The binder covered one face of a copper chaperone from Gammaproteobacteria, where a helix lies beside the edge of a β-sheet and charged side chains mingle with small hydrophobic patches. The design was a helical minibinder of 94 residues. All structures were computed, and every verdict on binding came from a prediction about the interface, with nothing measured.

Target sequence: MLFTTTHPITRTMAADIVDAVHQYDPEAIVRAEFAGQNVLIDGDITVAQARAALVQAQCGPVELKDAGVPLHIQGGNTCCGQCS

Starting binder, the first working design: SPFAGLNRATILEALDYAAKAAEAKGSPASKKELIDMFLDFLKNNEGFSDEALSIIRERSLAAIEKMRKKYPNGSEDSILSIIMSAAMNLARAQ

## Mutant 1: position 16

The swap p.Asp16Glu left predicted binding about where it was. In the binder's first helix, both aspartate and the longer glutamate formed a salt bridge with target Arg11, so either length appeared to serve. The swap was not kept.

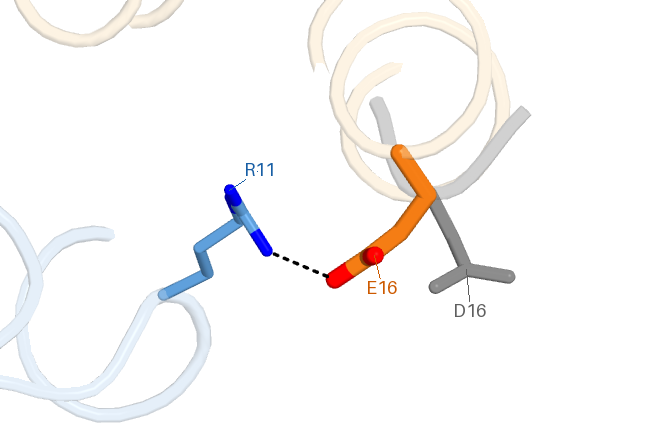
Binder p.Asp16Glu beside target Arg11, with the old side chain in gray, the new one in orange and the target in blue. Throughout, dashed lines are the polar contacts of just the one model drawn; the description keeps to bonds found in a majority of the models.

## Mutant 2: position 89

With p.Asn89Arg, the design was neither a better nor a poorer predicted binder. This helix 4 position traded a hydrogen bond to the backbone of target Ala28 for packing and a salt bridge with target Glu27, apparently an even exchange. Asn89 stayed.

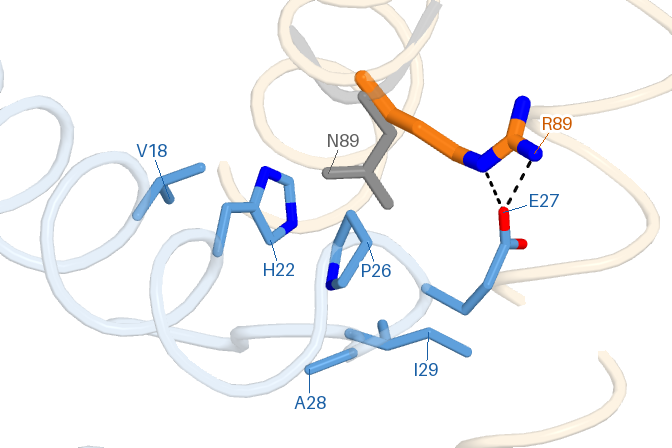
Binder p.Asn89Arg near target His22, Glu27 and Ala28.

## Mutant 3: positions 67 and 92

The pair p.Met67Gln + p.Arg92Lys made little difference to predicted stability and was set aside. In helix 3, binder Met67 had rested against target Ile29, Arg31, Leu40 and Asp42; glutamine kept Ile29 and Asp42, hydrogen-bonding to the latter. Binder Lys92 still touched target His22 but replaced arginine's hydrogen bond there with a salt bridge to target Asp19. The new polar contacts may have offset the losses.

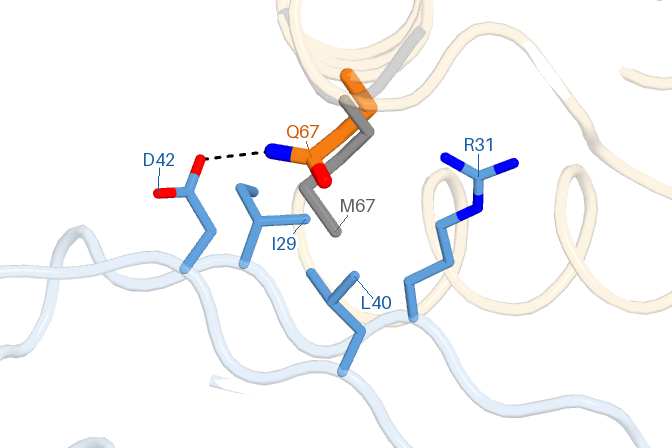
Binder p.Met67Gln among target Ile29, Arg31, Leu40 and Asp42.

## Mutant 4: position 71

The loop swap p.Tyr71Leu gave a comparable predicted binder. Leucine lost tyrosine's packing with target Leu40 and its hydrogen bond to the target Met1 backbone. It leaned on target Arg31 instead, and its own backbone still bonded to that residue, perhaps compensating. The working design retained Tyr71.

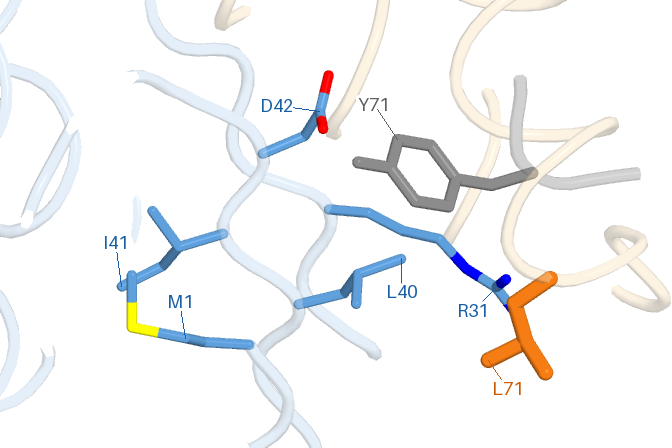
Binder p.Tyr71Leu with target Met1, Arg31 and Leu40.

## Mutant 5: positions 12 and 89

Predicted binding held steady under p.Leu12Ala + p.Asn89Gln, and neither swap was adopted. Alanine gave up the contacts of binder Leu12 with target Arg11 and Ala15, suggesting that they were dispensable here. Binder Gln89 preserved the hydrogen bond to the target Ala28 backbone and also reached target His22.

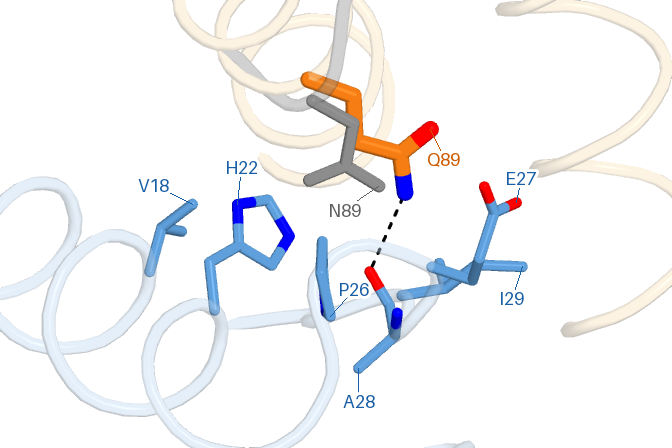
Binder p.Asn89Gln beside target His22 and Ala28.

## Mutant 6: position 67

The swap p.Met67Asp was predicted to destabilize the complex and was dropped. Aspartate formed a salt bridge with target Arg31 and still met Ile29, but no longer covered Leu40 or Asp42. Binder Tyr71, Asn89 and Arg92 also lost hydrogen bonds. A short, charged side chain probably suited this partly hydrophobic patch poorly, especially near the acidic target Asp42.

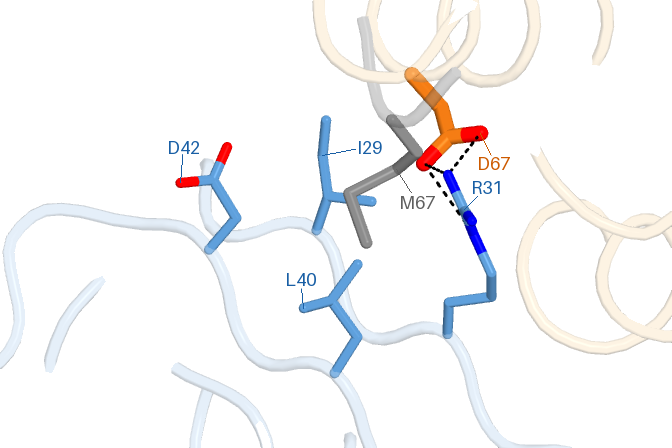
Binder p.Met67Asp facing target Ile29, Arg31, Leu40 and Asp42.

## Mutant 7: position 67

Introducing p.Met67Gly produced a poorer predicted binder, so Met67 remained. Glycine only grazed target Arg31, and methionine's contacts with target Ile29, Leu40 and Asp42 disappeared. Lost packing was the likely cost, possibly compounded by glycine's tendency to loosen a helix.

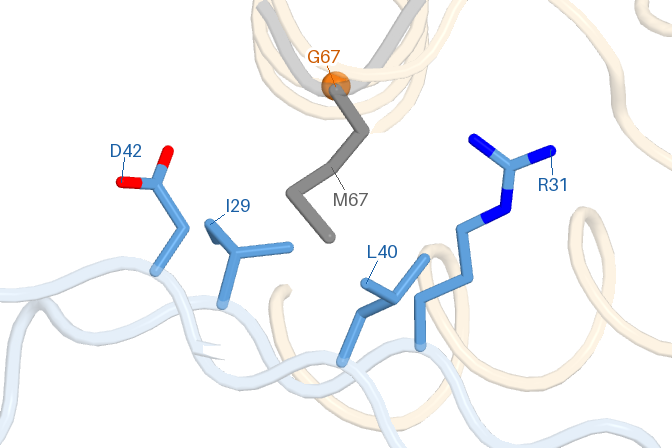
Binder p.Met67Gly opposite target Ile29, Arg31, Leu40 and Asp42.

## Mutant 8: position 85

The swap p.Ser85Asn was predicted to stabilize the complex and entered the working design. In helix 4, serine had touched target Val30 and hydrogen-bonded to its backbone. Asparagine kept that bond, added others to target His22 and the Ala28 backbone, and lay against Ile29. Its longer amide, both donor and acceptor, plausibly matched the exposed strand edge better, even though binder Asn89 and Arg92 lost their own bonds to target Ala28 and His22.

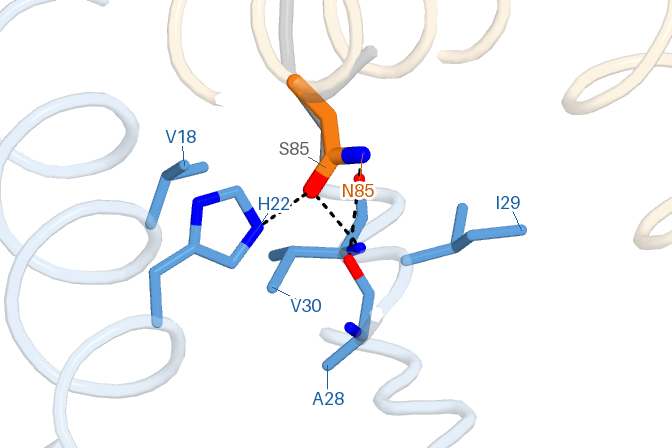
Binder p.Ser85Asn with target His22, Ala28, Ile29 and Val30.

## Mutant 9: positions 8 and 66

Combining p.Arg8Gln + p.Lys66Arg gave a better predicted binder, and both swaps were carried forward. Binder Gln8 replaced salt bridges to target Asp16 and Asp19 with a hydrogen bond to target Asp16. Binder Arg66 retained lysine's packing with target Ile29 and salt bridge to Asp42, while adding hydrogen bonds to the target backbone at Glu27 and Asp42. Elsewhere, binder Arg92 picked up a salt bridge to target Asp19. The broad guanidinium group of Arg66 may have helped, but neither swap was tested alone.

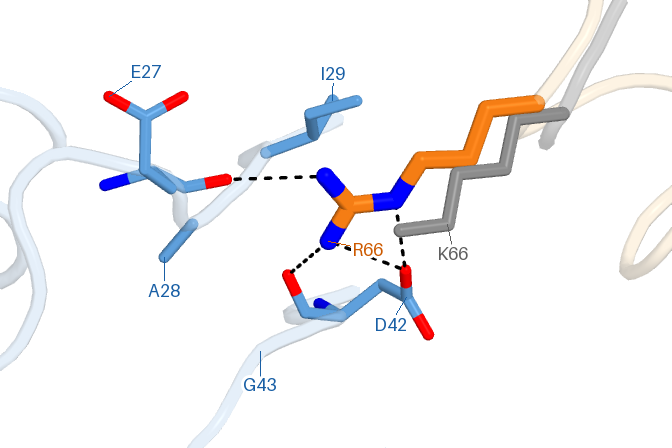
Binder p.Lys66Arg near target Glu27, Ile29 and Asp42.

## Mutant 10: positions 15 and 71

The pair p.Leu15Gln + p.Tyr71Pro made a far poorer predicted binder and was discarded. Binder Leu15 had only brushed target Arg11 and Phe34, whereas Tyr71 had contacted target Leu40 and Asp42 and bonded through its backbone to Arg31. The mutant could not be placed reliably, leaving no new contacts to interpret. Proline might have distorted the loop, or glutamine the packing of helix 1.

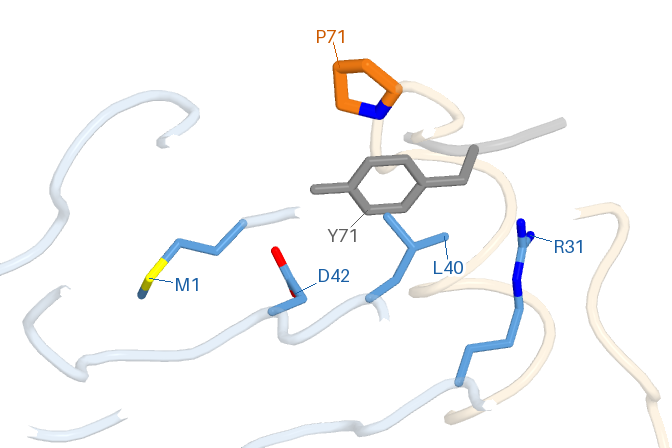
Binder p.Tyr71Pro, overlaid on the earlier design's pose, with target Arg31, Leu40 and Asp42.

## Mutant 11: positions 81 and 92

Together, p.Ser81Trp + p.Arg92Thr were predicted to destabilize the complex, and neither was kept. Binder Trp81 reached additional hydrophobic target residues, including Ile9, Ala14 and Val18, but sacrificed serine's hydrogen bonds to the target Val30 and Ala32 backbone. Binder Thr92 made no lasting contact where arginine had engaged target Asp19, His22 and Gln23. The wider packing apparently failed to repay the combined losses.

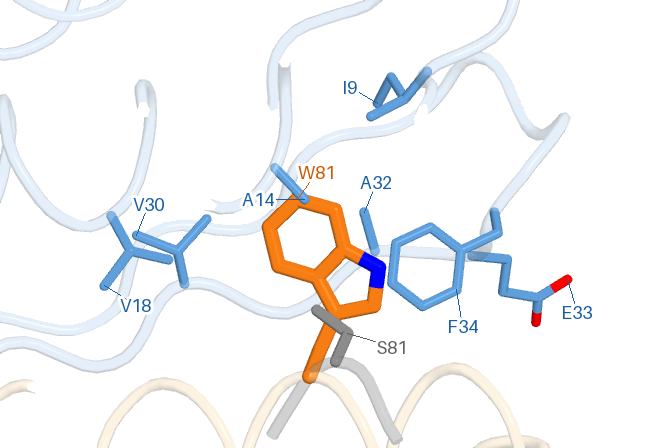
Binder p.Ser81Trp among target Ile9, Val18, Val30, Ala32 and Phe34.

## Mutant 12: positions 19 and 67

With p.Ala19Tyr + p.Met67Pro, the design became a much poorer predicted binder, and the pair was dropped. Binder Ala19 had scarcely reached target Arg11, while Met67 had lain against target Ile29 and Asp42. No dependable bound arrangement emerged. Proline may have disrupted helix 3, though crowding by the tyrosine could not be excluded.

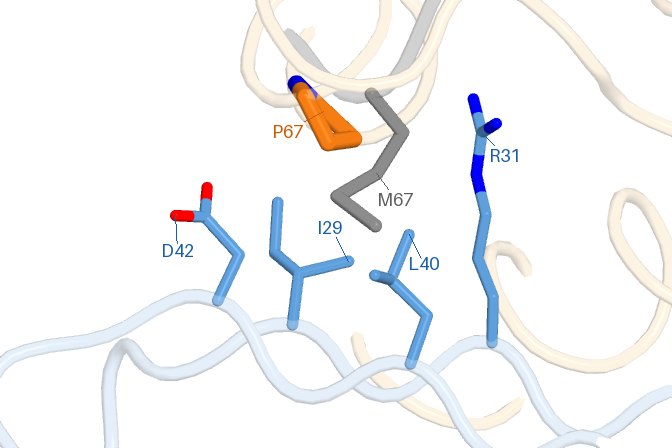
Binder p.Met67Pro with target Ile29, Arg31, Leu40 and Asp42.

## Mutant 13: position 61

The swap p.Leu61Arg had no appreciable effect on predicted binding and was not retained. Neither side chain at this helix 3 position made sustained contact with the target, which probably explained the indifference.

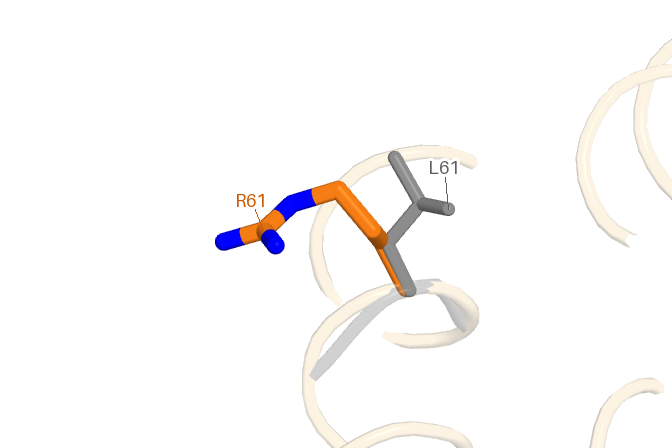
Binder p.Leu61Arg, with no target residue near enough to draw.

## Mutant 14: positions 16 and 84

The pair p.Asp16Glu + p.Met84Ile was predicted to stabilize the complex, and both joined the working design. Binder Glu16 kept the salt bridge to target Arg11 and now also lay along it. In helix 4, methionine had touched target Ala14 and Ala15, whereas isoleucine met Ala15 and Val18. Binder Ser78 also gained a hydrogen bond to target Arg31. Since p.Asp16Glu alone had been neutral, a snugger fit of branched Ile84 against the target helix seemed plausible, but that earlier test used a different background.

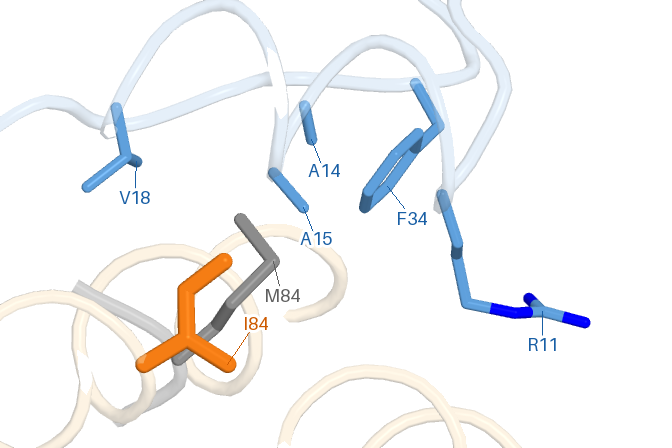
Binder p.Met84Ile against target Ala14, Ala15 and Val18.

## Mutant 15: positions 71 and 92

Making p.Tyr71Leu + p.Arg92Tyr yielded a far poorer predicted binder, which was set aside. Binder Leu71 still touched target Leu40 but lacked tyrosine's hydrogen bonds to the target Met1 and Ile41 backbone. Binder Tyr92 merely skimmed target Asp19, losing arginine's salt bridge and backbone bond there, along with packing against His22 and Gln23. The earlier tolerance of p.Tyr71Leu pointed toward position 92, although the working design had since changed and both losses could have mattered.

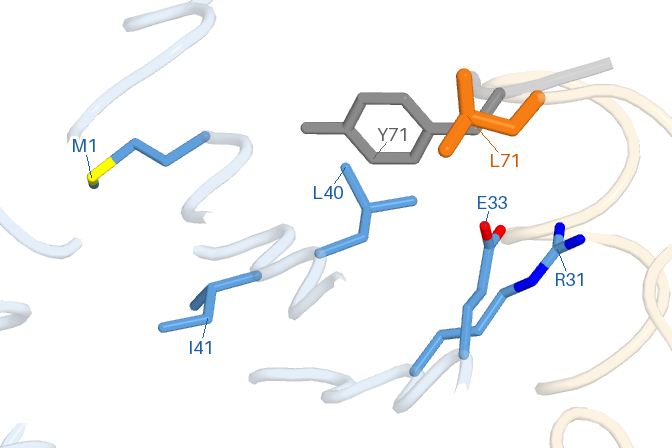
Binder p.Tyr71Leu near target Met1, Arg31, Leu40 and Ile41.

## Mutant 16: positions 85 and 88

The helix 4 swaps p.Asn85Trp + p.Met88Asn were predicted to destabilize the complex severely and were not adopted. Binder Trp85 shifted its contacts toward target Glu27 and Ala28, bonding to the Ala28 backbone instead of Val30. Binder Asn88 kept methionine's contact with target Val18 but lost Asp19. Bulk at the strand edge, a polar group against valine, or both could have been responsible.

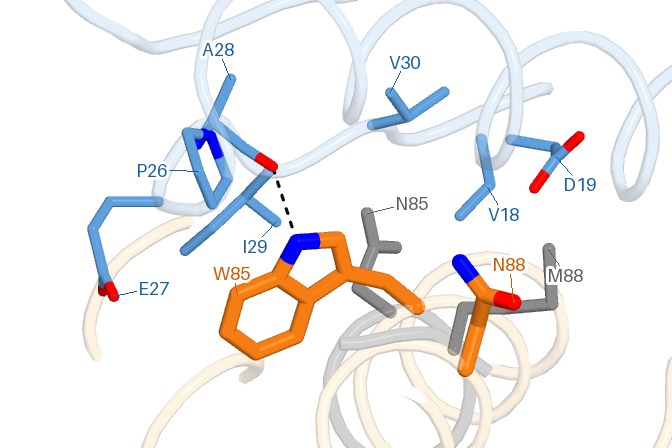
Binder p.Asn85Trp + p.Met88Asn with target Val18, Asp19, Ala28 and Val30.

## Mutant 17: position 12

After p.Leu12Thr, predicted stability was essentially unchanged. Leucine had rested against target Arg11 and Thr12, while the new threonine only brushed target Thr12 and Ala15. This again suggested that leucine's packing contributed little, though Leu12 stayed in the working design.

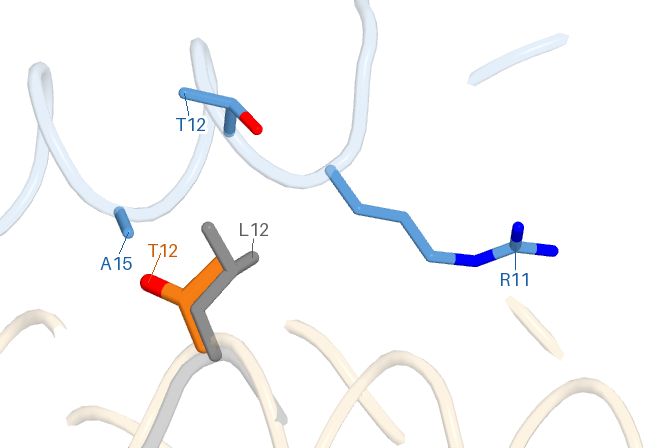
Binder p.Leu12Thr beside target Arg11, Thr12 and Ala15.

## Mutant 18: positions 12 and 67

The combination p.Leu12Asn + p.Met67Tyr was a much poorer predicted binder and was discarded. Binder Leu12 had contacted target Arg11 and Thr12, and Met67 had covered target Ile29, Leu40 and Asp42; the mutant's placement was too uncertain for comparison. Because position 12 had tolerated alanine and threonine, a rigid ring at 67 was the likelier problem, but asparagine could also have weakened helix 1.

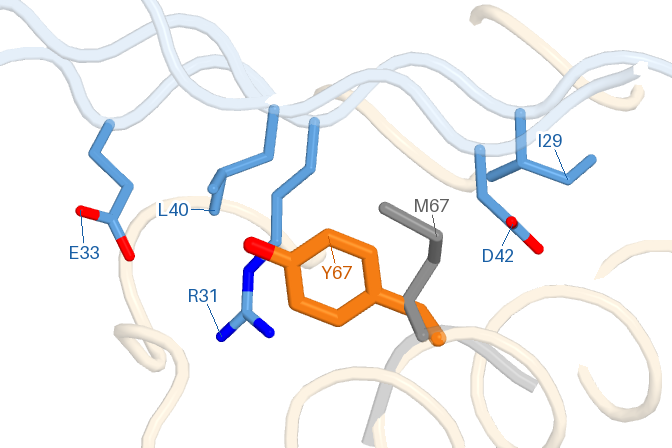
Binder p.Met67Tyr, superimposed on the earlier design's pose, with target Ile29, Leu40 and Asp42.

## Mutant 19: positions 15 and 82

The swaps p.Leu15Glu + p.Ile82Ala were predicted to destabilize the complex greatly, and the working design stood. Binder Leu15 had packed against target Arg11, and Ile82 against target Arg31. Without a trustworthy model of the mutant complex, contacts could not explain the result. Removing these large hydrophobic side chains may have unsettled the binder's own fold.

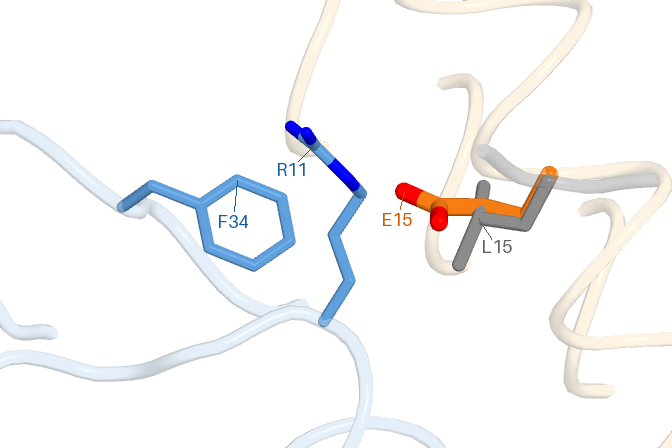
Binder p.Leu15Glu, placed on the earlier design's pose, near target Arg11 and Phe34.

## The final design

Mutant 14 was the best overall and a far better predicted binder than the start. It carried p.Arg8Gln + p.Asp16Glu + p.Lys66Arg + p.Met84Ile + p.Ser85Asn.

Final sequence: SPFAGLNQATILEALEYAAKAAEAKGSPASKKELIDMFLDFLKNNEGFSDEALSIIRERSLAAIERMRKKYPNGSEDSILSIIINAAMNLARAQ

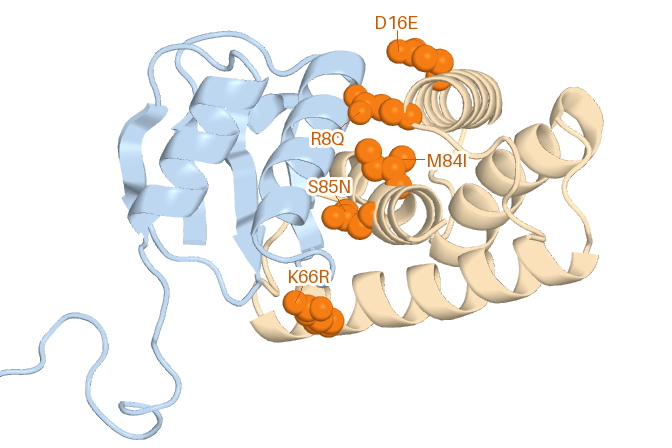
The whole final complex, with the target pale blue, the binder pale orange and side chains that differ from the start as orange spheres.

## What the predictions favored

Binder helix 4 carried the center of the modelled interface. The predictions favored compact polar side chains at 81 and 85, hydrogen-bonded to the target backbone at Ala32 and Val30; p.Ser85Asn was the only swap to improve predicted binding on its own. Beside them, hydrophobic Ile84 and Met88 covered the target helix around Val18, and Ile82 met target Arg31. A long, positive side chain at binder position 92 suited target Asp19.

Over the target sheet, the favored arrangement had binder Arg66 and Lys70 paired with target Asp42, and a long, flexible, uncharged residue at 67 against target Ile29. Methionine served there, and glutamine was tolerated in a paired swap. Binder Tyr71 bonded to the neighboring target backbone. In helix 1, an acidic residue at 16 faced target Arg11 and Gln8 met target Asp16, while binder positions 12 and 89, like the noncontacting 61, accepted some variation.

The clearest things to avoid were aspartate and glycine at binder position 67. With less certainty, because the swaps came in pairs, the predictions also disfavored proline at 67 or 71, tyrosine at 67, tryptophan at 81 or 85, loss of the positive charge at 92, and polar or small replacements for the hydrophobic residues at 15, 82 and 88.